The target is a C-type lysozyme inhibitor domain-containing protein from Dyadobacter.

Target sequence: MTARLLAFELTFCIAASLHGCSKNEPAVMCTEEFRSVTLLVPGDSLTTAYTVRLSNSDTIRYSQRWGLGGNHYIVLDDSYQPKLSGGVDNFRFIGTRAGQVVVSEDYVIKADQCHIEKISGKTEL

Starting nanobody, numbered sequentially along its chain: QLQLVESGGGLVQAGGSMRLSCAASRNMNFYLMGWHRQAPGKQRELVAKIQSRTTEYADSVKGRFTISRDNTKNTVYLQMNSLKVEDTAVYYCAALGRYRDQEYWGQGTQVTVSS

Folding the sequences together gives this model.
């Protein structure tokens, strides 16, 4: 009884190890795409702009060097995907002129294992 | 490390066309690639950017400039049509890593548009 159980369990483990215990499952290949959620804000340029993740107050600021000018602002882009991976959350874009908040826009954004995706939120004001 | 080398700049008459090239020292697949320009007395500005097949343009050049890339040559292009005197600037090729942790710049190429 005991010896047959041990042999049977060893046989199951070996077979399971060969078929079910592999750690070499292929990694998901992400596309080259670098997705961005942006907002066009008419009028004078914002003096500050940032995005707050509302669940944890994480504050995201982007360099202006990669903004297109013409009042296009990045709300969130794929640089945030690792922090959101597999999840969805609420974000608020805040824009100021001369220390006064003039833009406050809410977004629902999710991430898969590769990219962010806007679920809701404006593209332009 | 990624090295970027611009070429194709020079003197052109208003209304003319010019193509800039940016050769990368290695594969660009996971970089946001862009062309920036700096006119005399002005701040450097992004003109166009490309990631994969997605392109975006500054309003001032939309419809006149086209960014493209050839991955077999590790090269990004800026085709500039209907050039205006206001397009006179040093044009810089730049690359931004996917996580904004790497940023690389070329040395720039002068574009001068004469009336």
């Amino acid at each position: 009884m005991t010896a047959r159980l041990l042999a049977f369990e060893l046989t199951f483990c070996i077979a399971a190890s060969l078929h079910g215990c592999s750690k070499n499952e292929p990694a998901v290949m992400c596309t080259e795409e670098f997705r961005s959620v942006t907002l066009l804000v008419p009028g004078d340029s914002l003096t500050t702009a940032y995005t707050v993740r509302l669940s944890n107050s994480d504050t995201i600021r982007y360099s202006q060097r990669w903004g297109l000018g013409g009042n296009h602002y990045i709300v969130l882009d794929d640089s945030y995907q690792p922090k959101l991976s597999g999840g969805v959350d609420n974000f608020r874009f805040i824009g100021t002129r001369a220390g006064q908040v003039v833009v406050s826009e809410d977004y629902v954004i999710k991430a898969d294992q590769c990219h962010i995706e806007k679920i809701s939120g404006k593209t332009e004001l | 490390q990624l090295q970027l080398v611009e070429s194709g700049g020079g003197l052109v008459q208003a209304g003319g066309s010019m193509r800039l090239s940016c050769a990368a020292s290695r594969n660009m697949n996971f970089y946001l690639m862009g062309w920036h320009r700096q006119a005399p007395g002005k701040q450097r500005e992004l003109v166009a950017k490309i990631q994969s097949r997605t392109t975006e343009y500054a309003d001032s050049v939309k419809g006149r400039f086209t960014i493209s890339r050839d991955n077999t040559k590790n090269t990004v292009y800026l085709q500039m049509n209907s050039l205006k005197v206001e397009d006179t600037a040093v044009y810089y090729c730049a690359a931004l890593g996917r996580y904004r942790d790497q940023e690389y710049w070329g040395q720039g190429t002068q574009v001068t548009v004469s009336s």

Every structure and outcome here is a computed prediction, not a laboratory measurement.

## Design 1: R53K

For the R53K variant, the predicted strength of binding grows. Arg53, in the binder's CDR2 loop, has no consistent partner, whereas Lys53 lies against target Glu32, forming a salt bridge and a hydrogen bond between their backbones. This new attachment to an acidic target loop plausibly explains the gain, and the variant becomes the working design.

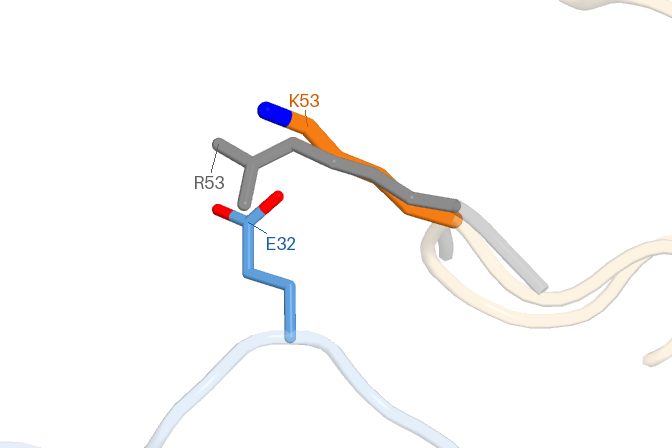
R53K beside target Glu32, with the old binder laid onto the new pose, the old side chain gray, the new one orange and the target residue blue. Each close-up shows one of several predicted models, with close polar atoms joined by dashes; some don't hold up in repeat predictions, and the text doesn't count them.

## Design 2: S52L

The predicted effect of S52L on binding is favorable. Both serine and leucine at this CDR2 position rest against target Glu32. Leucine offers more nonpolar surface, which may cover the carbon portion of the glutamate better. Leu52 joins Lys53 in the working design.

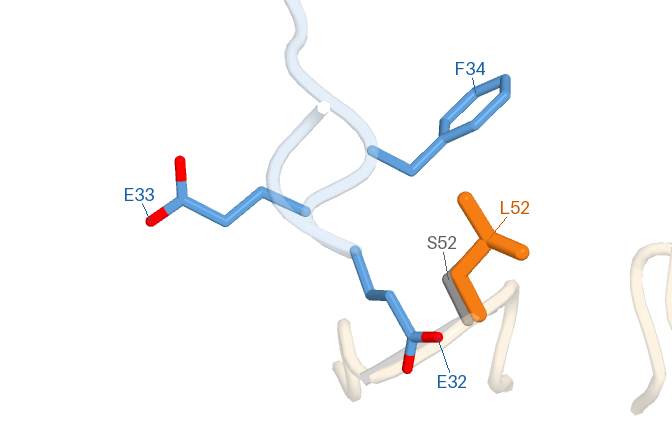
S52L with target Glu32, Glu33 and Phe34.

## Design 3: E103L

In the E103L variant, modelled recognition of the target is poorer. Glu103, in CDR3, forms a salt bridge with target Arg65 and a hydrogen bond with target Trp66. Leucine still touches the tryptophan, but its side chain can make neither polar interaction, which probably contributes to the loss. Trp66 also trades contact with binder His36 for binder Lys49. Glu103 stays.

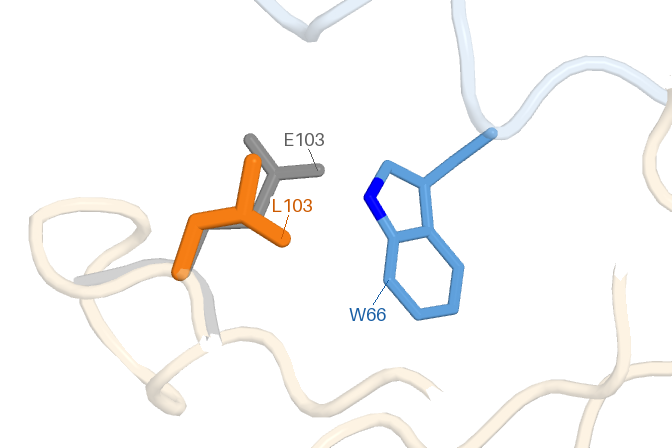
E103L beside target Trp66, with the old binder laid onto the new pose.

## Design 4: A58S

With A58S, the computed strength of binding holds about level. Binder Ala58, in CDR2, only grazes target Leu68, and serine does the same. An added hydroxyl at the rim of the interface seems to matter little, and the working design keeps alanine.

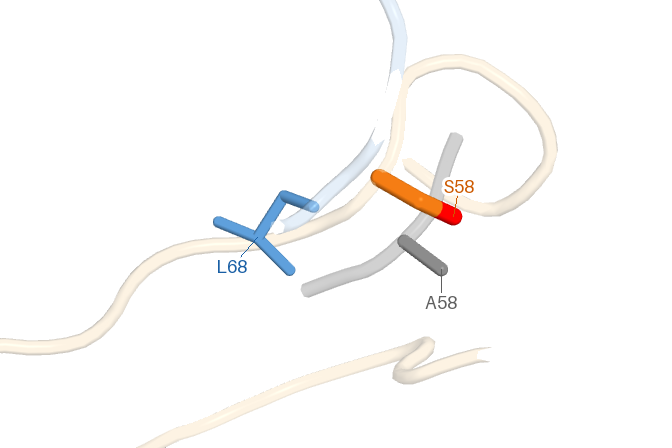
A58S near target Leu68.

## Design 5: R100L

The predicted effect of R100L is strongly unfavorable. Arg100, in CDR3, forms a salt bridge with Asp77 on a target strand. Leucine is shorter and uncharged, and the variant cannot be placed reliably on the target. Losing the charge pair is the likely cause, so Arg100 remains.

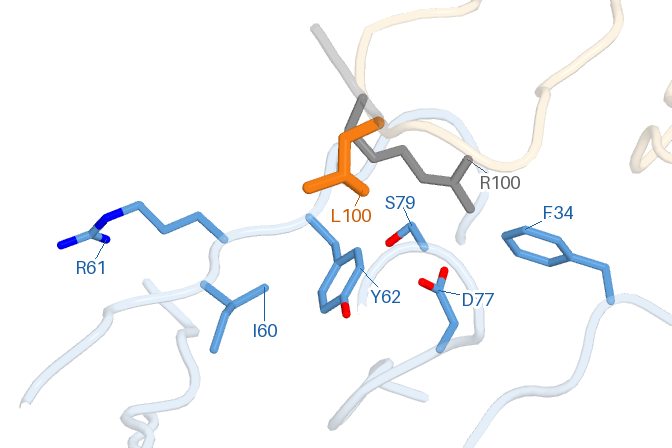
R100L among target residues including Phe34, Tyr62, Asp77 and Ser79.

## Design 6: A95I

In the A95I variant, recognition is expected to be poorer. This CDR3 position only brushes target Trp66 before and after the replacement, while binder Lys49 gains packing against that tryptophan. The contacts do not explain the loss, although a bulky, branched side chain might disturb the base of the loop. Ala95 is kept.

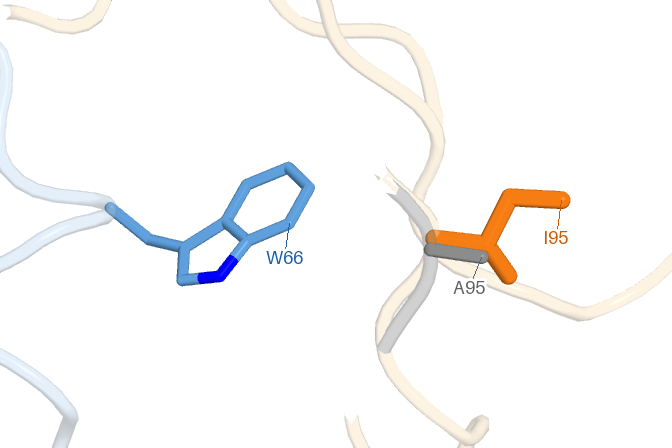
A95I near target Trp66.

## Design 7: K49E+Y99L

For K49E+Y99L, predicted binding strength shrinks sharply. Lys49, in CDR2, hydrogen-bonds to the backbone of target Trp66 and lies against target Leu68, while Tyr99, in CDR3, touches target Pro82. No dependable complex emerges after the replacements. Glutamate cannot stand in for lysine as a hydrogen-bond donor, and leucine lacks tyrosine's broad ring, so either could be responsible. Neither is carried forward.

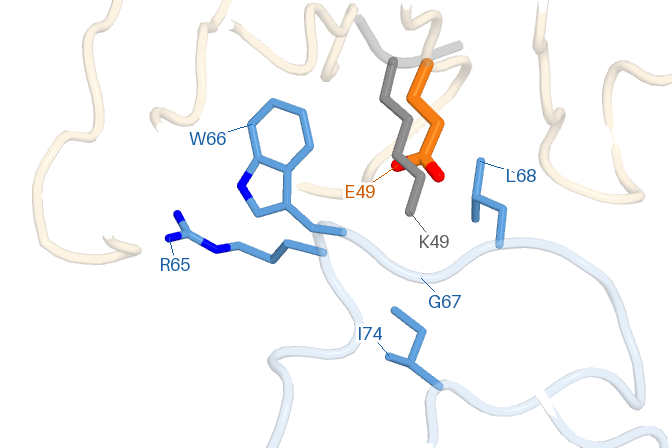
K49E with target Arg65, Trp66, Gly67, Leu68 and Ile74.

## Design 8: K53R+L96M

The computed effect of K53R+L96M on binding is favorable. Binder Arg53 keeps the backbone hydrogen bond and packing with target Glu32, though the salt bridge is absent here. In CDR3, Met96 takes over leucine's contact with target Trp66, and binder Lys49 also settles against that residue. Flexible methionine may fit the ring better, but this pair alone cannot assign the credit. Both replacements enter the working design.

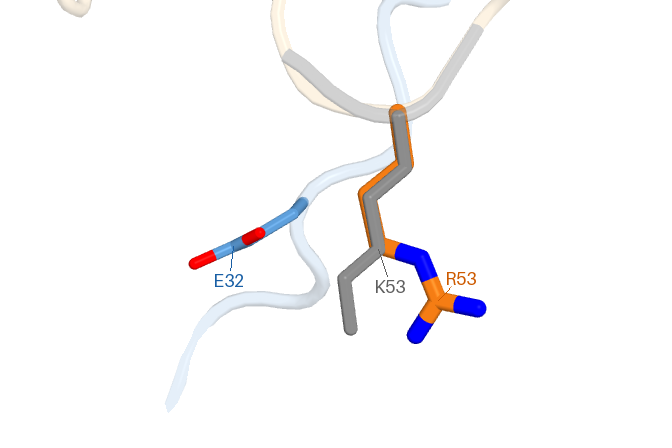
K53R beside target Glu32.

## Design 9: R53K

When R53K is made with Met96 present, predicted recognition is essentially unchanged. Binder Lys53 retains arginine's contacts with target Glu32 and adds a salt bridge, to no evident benefit. Lysine's earlier advantage therefore seems to depend on context, and Met96 probably accounts for the gain in design 8. The working design keeps Arg53.

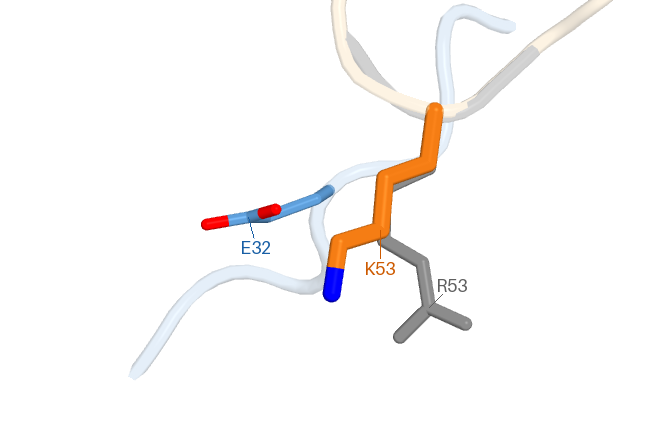
R53K next to target Glu32.

## Design 10: G34V+M96Y

With G34V+M96Y, the modelled strength of binding falls steeply. Binder Gly34, in CDR1, sits just within reach of target Trp66, and binder Met96 presses against it. The variant has no trustworthy bound arrangement. Both replacements add bulk and may crowd the space the tryptophan occupies, though their effects cannot be separated. Both are dropped.

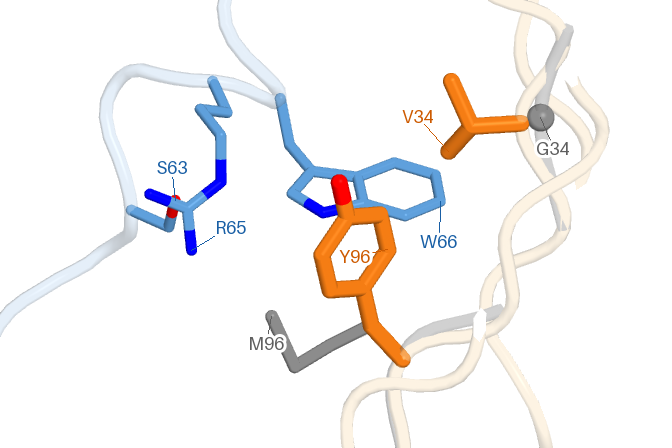
G34V+M96Y laid onto the earlier design's pose, with target Ser63, Arg65 and Trp66.

## Design 11: L52Y+T54I

The expected effect of L52Y+T54I on binding is very unfavorable. In CDR2, Leu52 meets target Glu32, while Thr54 lies against target Phe34 and hydrogen-bonds to its backbone. The variant's placement is too uncertain to read contacts from. Isoleucine lacks the hydroxyl that may make that bond, and tyrosine may be too large, but neither is tested alone. The working design is unchanged.

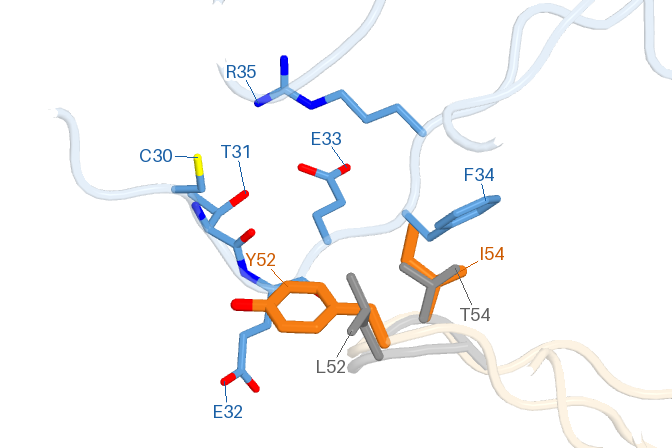
L52Y+T54I laid onto the earlier design's pose, along target Cys30 to Arg35.

## Design 12: R53Y

In the R53Y variant, predicted recognition is much poorer. Binder Arg53 holds target Glu32 through packing and a backbone hydrogen bond, but tyrosine yields no convincing complex. Tyrosine has the same backbone groups, so the trouble presumably lies in putting a rigid, neutral ring where a flexible, positive chain faced an acidic loop. Arg53 stays.

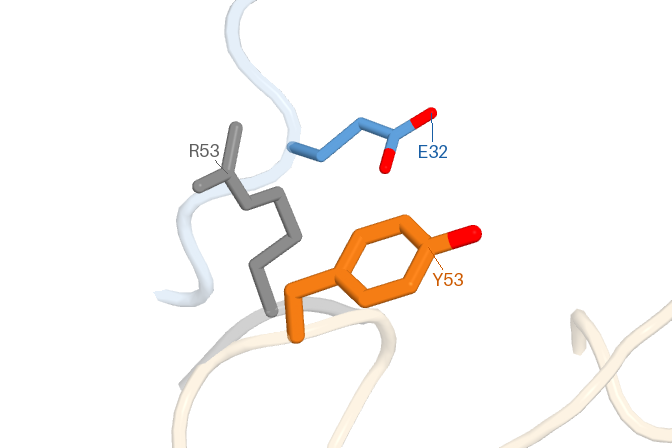
R53Y laid onto the earlier design's pose, beside target Glu32.

## Design 13: E103F

For E103F, computed binding strength drops greatly. Phenylalanine cannot reproduce binder Glu103's salt bridge to target Arg65 or its hydrogen bond to target Trp66, and no reliable binding mode is found. The loss exceeds that with leucine, suggesting that the ring also fits badly. The replacement is set aside.

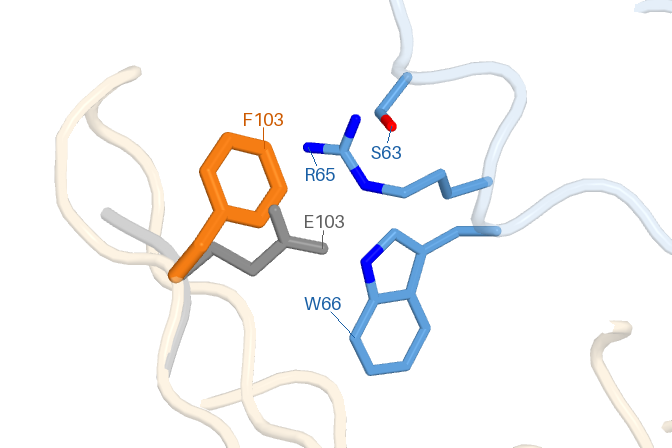
E103F laid onto the earlier design's pose, with target Ser63, Arg65 and Trp66.

## Design 14: R53H

The modelled effect of R53H is strongly unfavorable. Binder Arg53's contacts with target Glu32 give way to an uncertain placement of the nanobody. Histidine is often grouped with the basic residues, but it is shorter and mostly uncharged at neutral pH. Like the tyrosine result, this suggests a need for length, flexibility or positive charge. Arginine is retained.

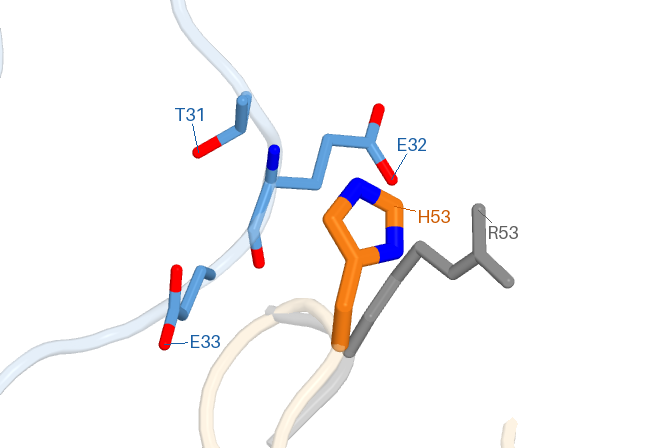
R53H laid onto the earlier design's pose, with target Thr31, Glu32 and Glu33.

## Design 15: L32Y

In the L32Y variant, recognition is predicted to be far poorer. Binder Leu32, in CDR1, rests against target Trp66. Tyrosine keeps that contact, reaches target Phe34 and hydrogen-bonds to target Asp77, while framework residues His36 and Trp105 gain contact with target Arg65.

These additions do not explain the loss. The ring might crowd the site or disturb the pairing of Asp77 with binder Arg100. A design with more contacts is not necessarily a better one, and Leu32 stays.

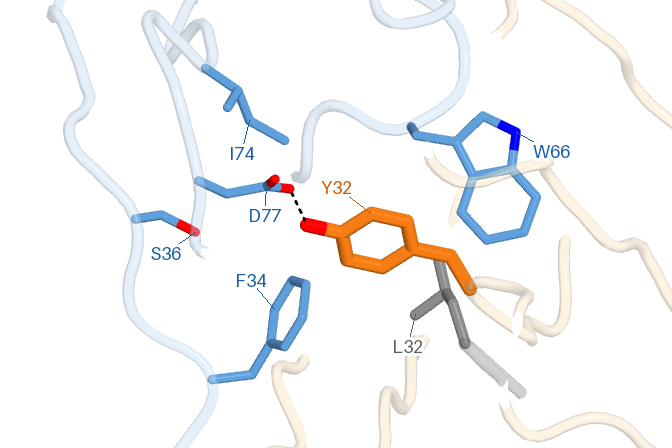
L32Y with target Phe34, Ser36, Trp66, Ile74 and Asp77.

## Design 16: Q51E

With Q51E, the expected strength of binding grows. Glutamine and glutamate at this CDR2 position both lie against target Phe34, and binder Lys49 loses its packing against target Trp66, so the contacts offer no clear reason. Because the replacement adds negative charge with little change in shape, an electrostatic effect is possible. Glu51 enters the working design.

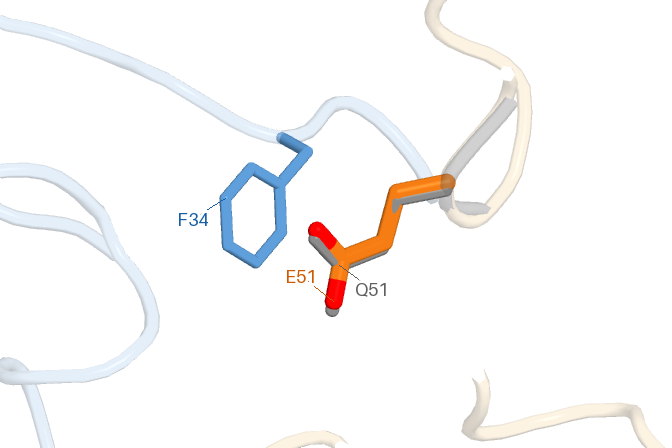
Q51E beside target Phe34.

## Design 17: E103D

The predicted effect of E103D on binding is very unfavorable. Binder Asp103 preserves both the salt bridge to target Arg65 and the hydrogen bond to target Trp66, so lost contacts are not the explanation. Aspartate is one carbon shorter, and reaching the same partners may strain the interface. Even leucine costs less here, so charge alone is not enough. Glu103 remains.

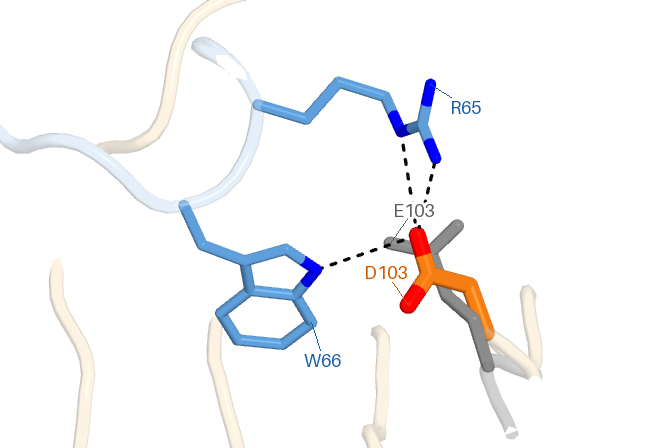
E103D with target Arg65 and Trp66, the old binder laid onto the new pose.

## Design 18: E51V+R98Y

In the E51V+R98Y variant, computed recognition is much poorer. Binder Val51 still touches target Phe34 but carries no charge. In CDR3, Arg98 only skims target Ser79, whereas Tyr98 lies against both it and Phe34. Binder Arg100 shifts its packing from Ser79 to target Tyr62, and binder Lys49 regains packing against target Trp66. Tyrosine may displace Arg100, or losing Glu51 may be the cost. Neither replacement is kept.

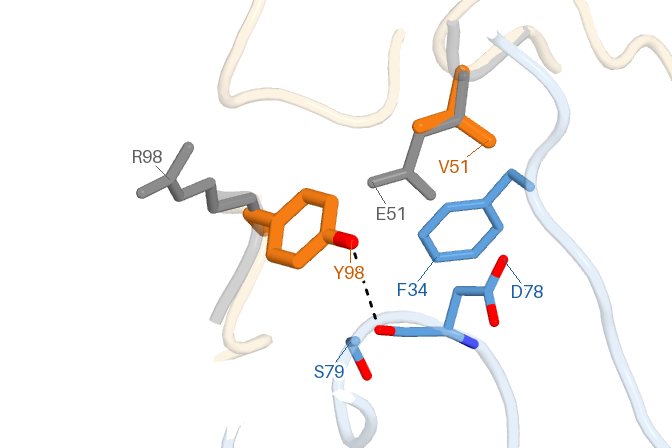
E51V+R98Y with target Phe34, Asp78 and Ser79.

## What the predictions favor

The best design overall is design 16, which differs from the start by Q51E+S52L+L96M and is predicted to bind far better.

Final sequence: QLQLVESGGGLVQAGGSMRLSCAASRNMNFYLMGWHRQAPGKQRELVAKIELRTTEYADSVKGRFTISRDNTKNTVYLQMNSLKVEDTAVYYCAAMGRYRDQEYWGQGTQVTVSS

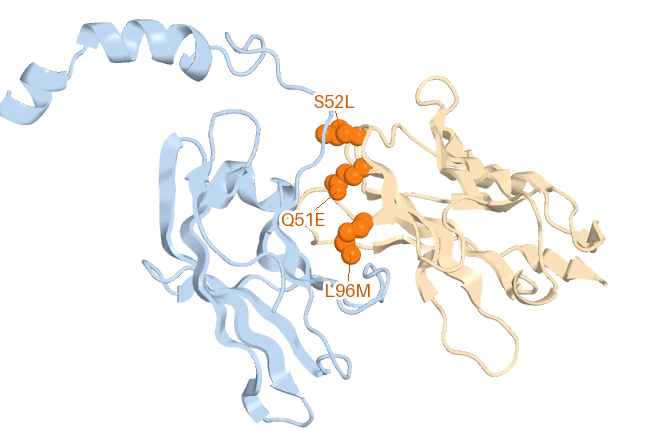
The whole final complex, with the target pale blue, the binder pale orange and the Q51E+S52L+L96M side chains as orange spheres.

This confidently modelled interface centers on target Trp66, surrounded by binder Leu32, His36, Leu46, Ala94 and Met96, with Lys49 bonding to its backbone. Binder Leu46 and Glu56 cover nearby target Leu68. The predictions favor moderately sized nonpolar side chains here, particularly leucine at 32 and methionine at 96.

Along the target loop from Glu32 to Phe34, they favor binder Glu51, Leu52 and a long, positive residue at 53, with Thr54 bonding to the target backbone. Arg53 forms a salt bridge with target Glu32 in the final model. In CDR3, they favor Arg100 opposite target Asp77, and specifically glutamate at 103 opposite target Arg65 and Trp66.

The predictions argue against rings at binder positions 32, 53 and 103, extra bulk at 95, removing either CDR3 salt bridge, and shortening Glu103. Changes at binder positions 34, 49, 54, 98 and 99 fare badly only as parts of pairs, so those warnings are less certain.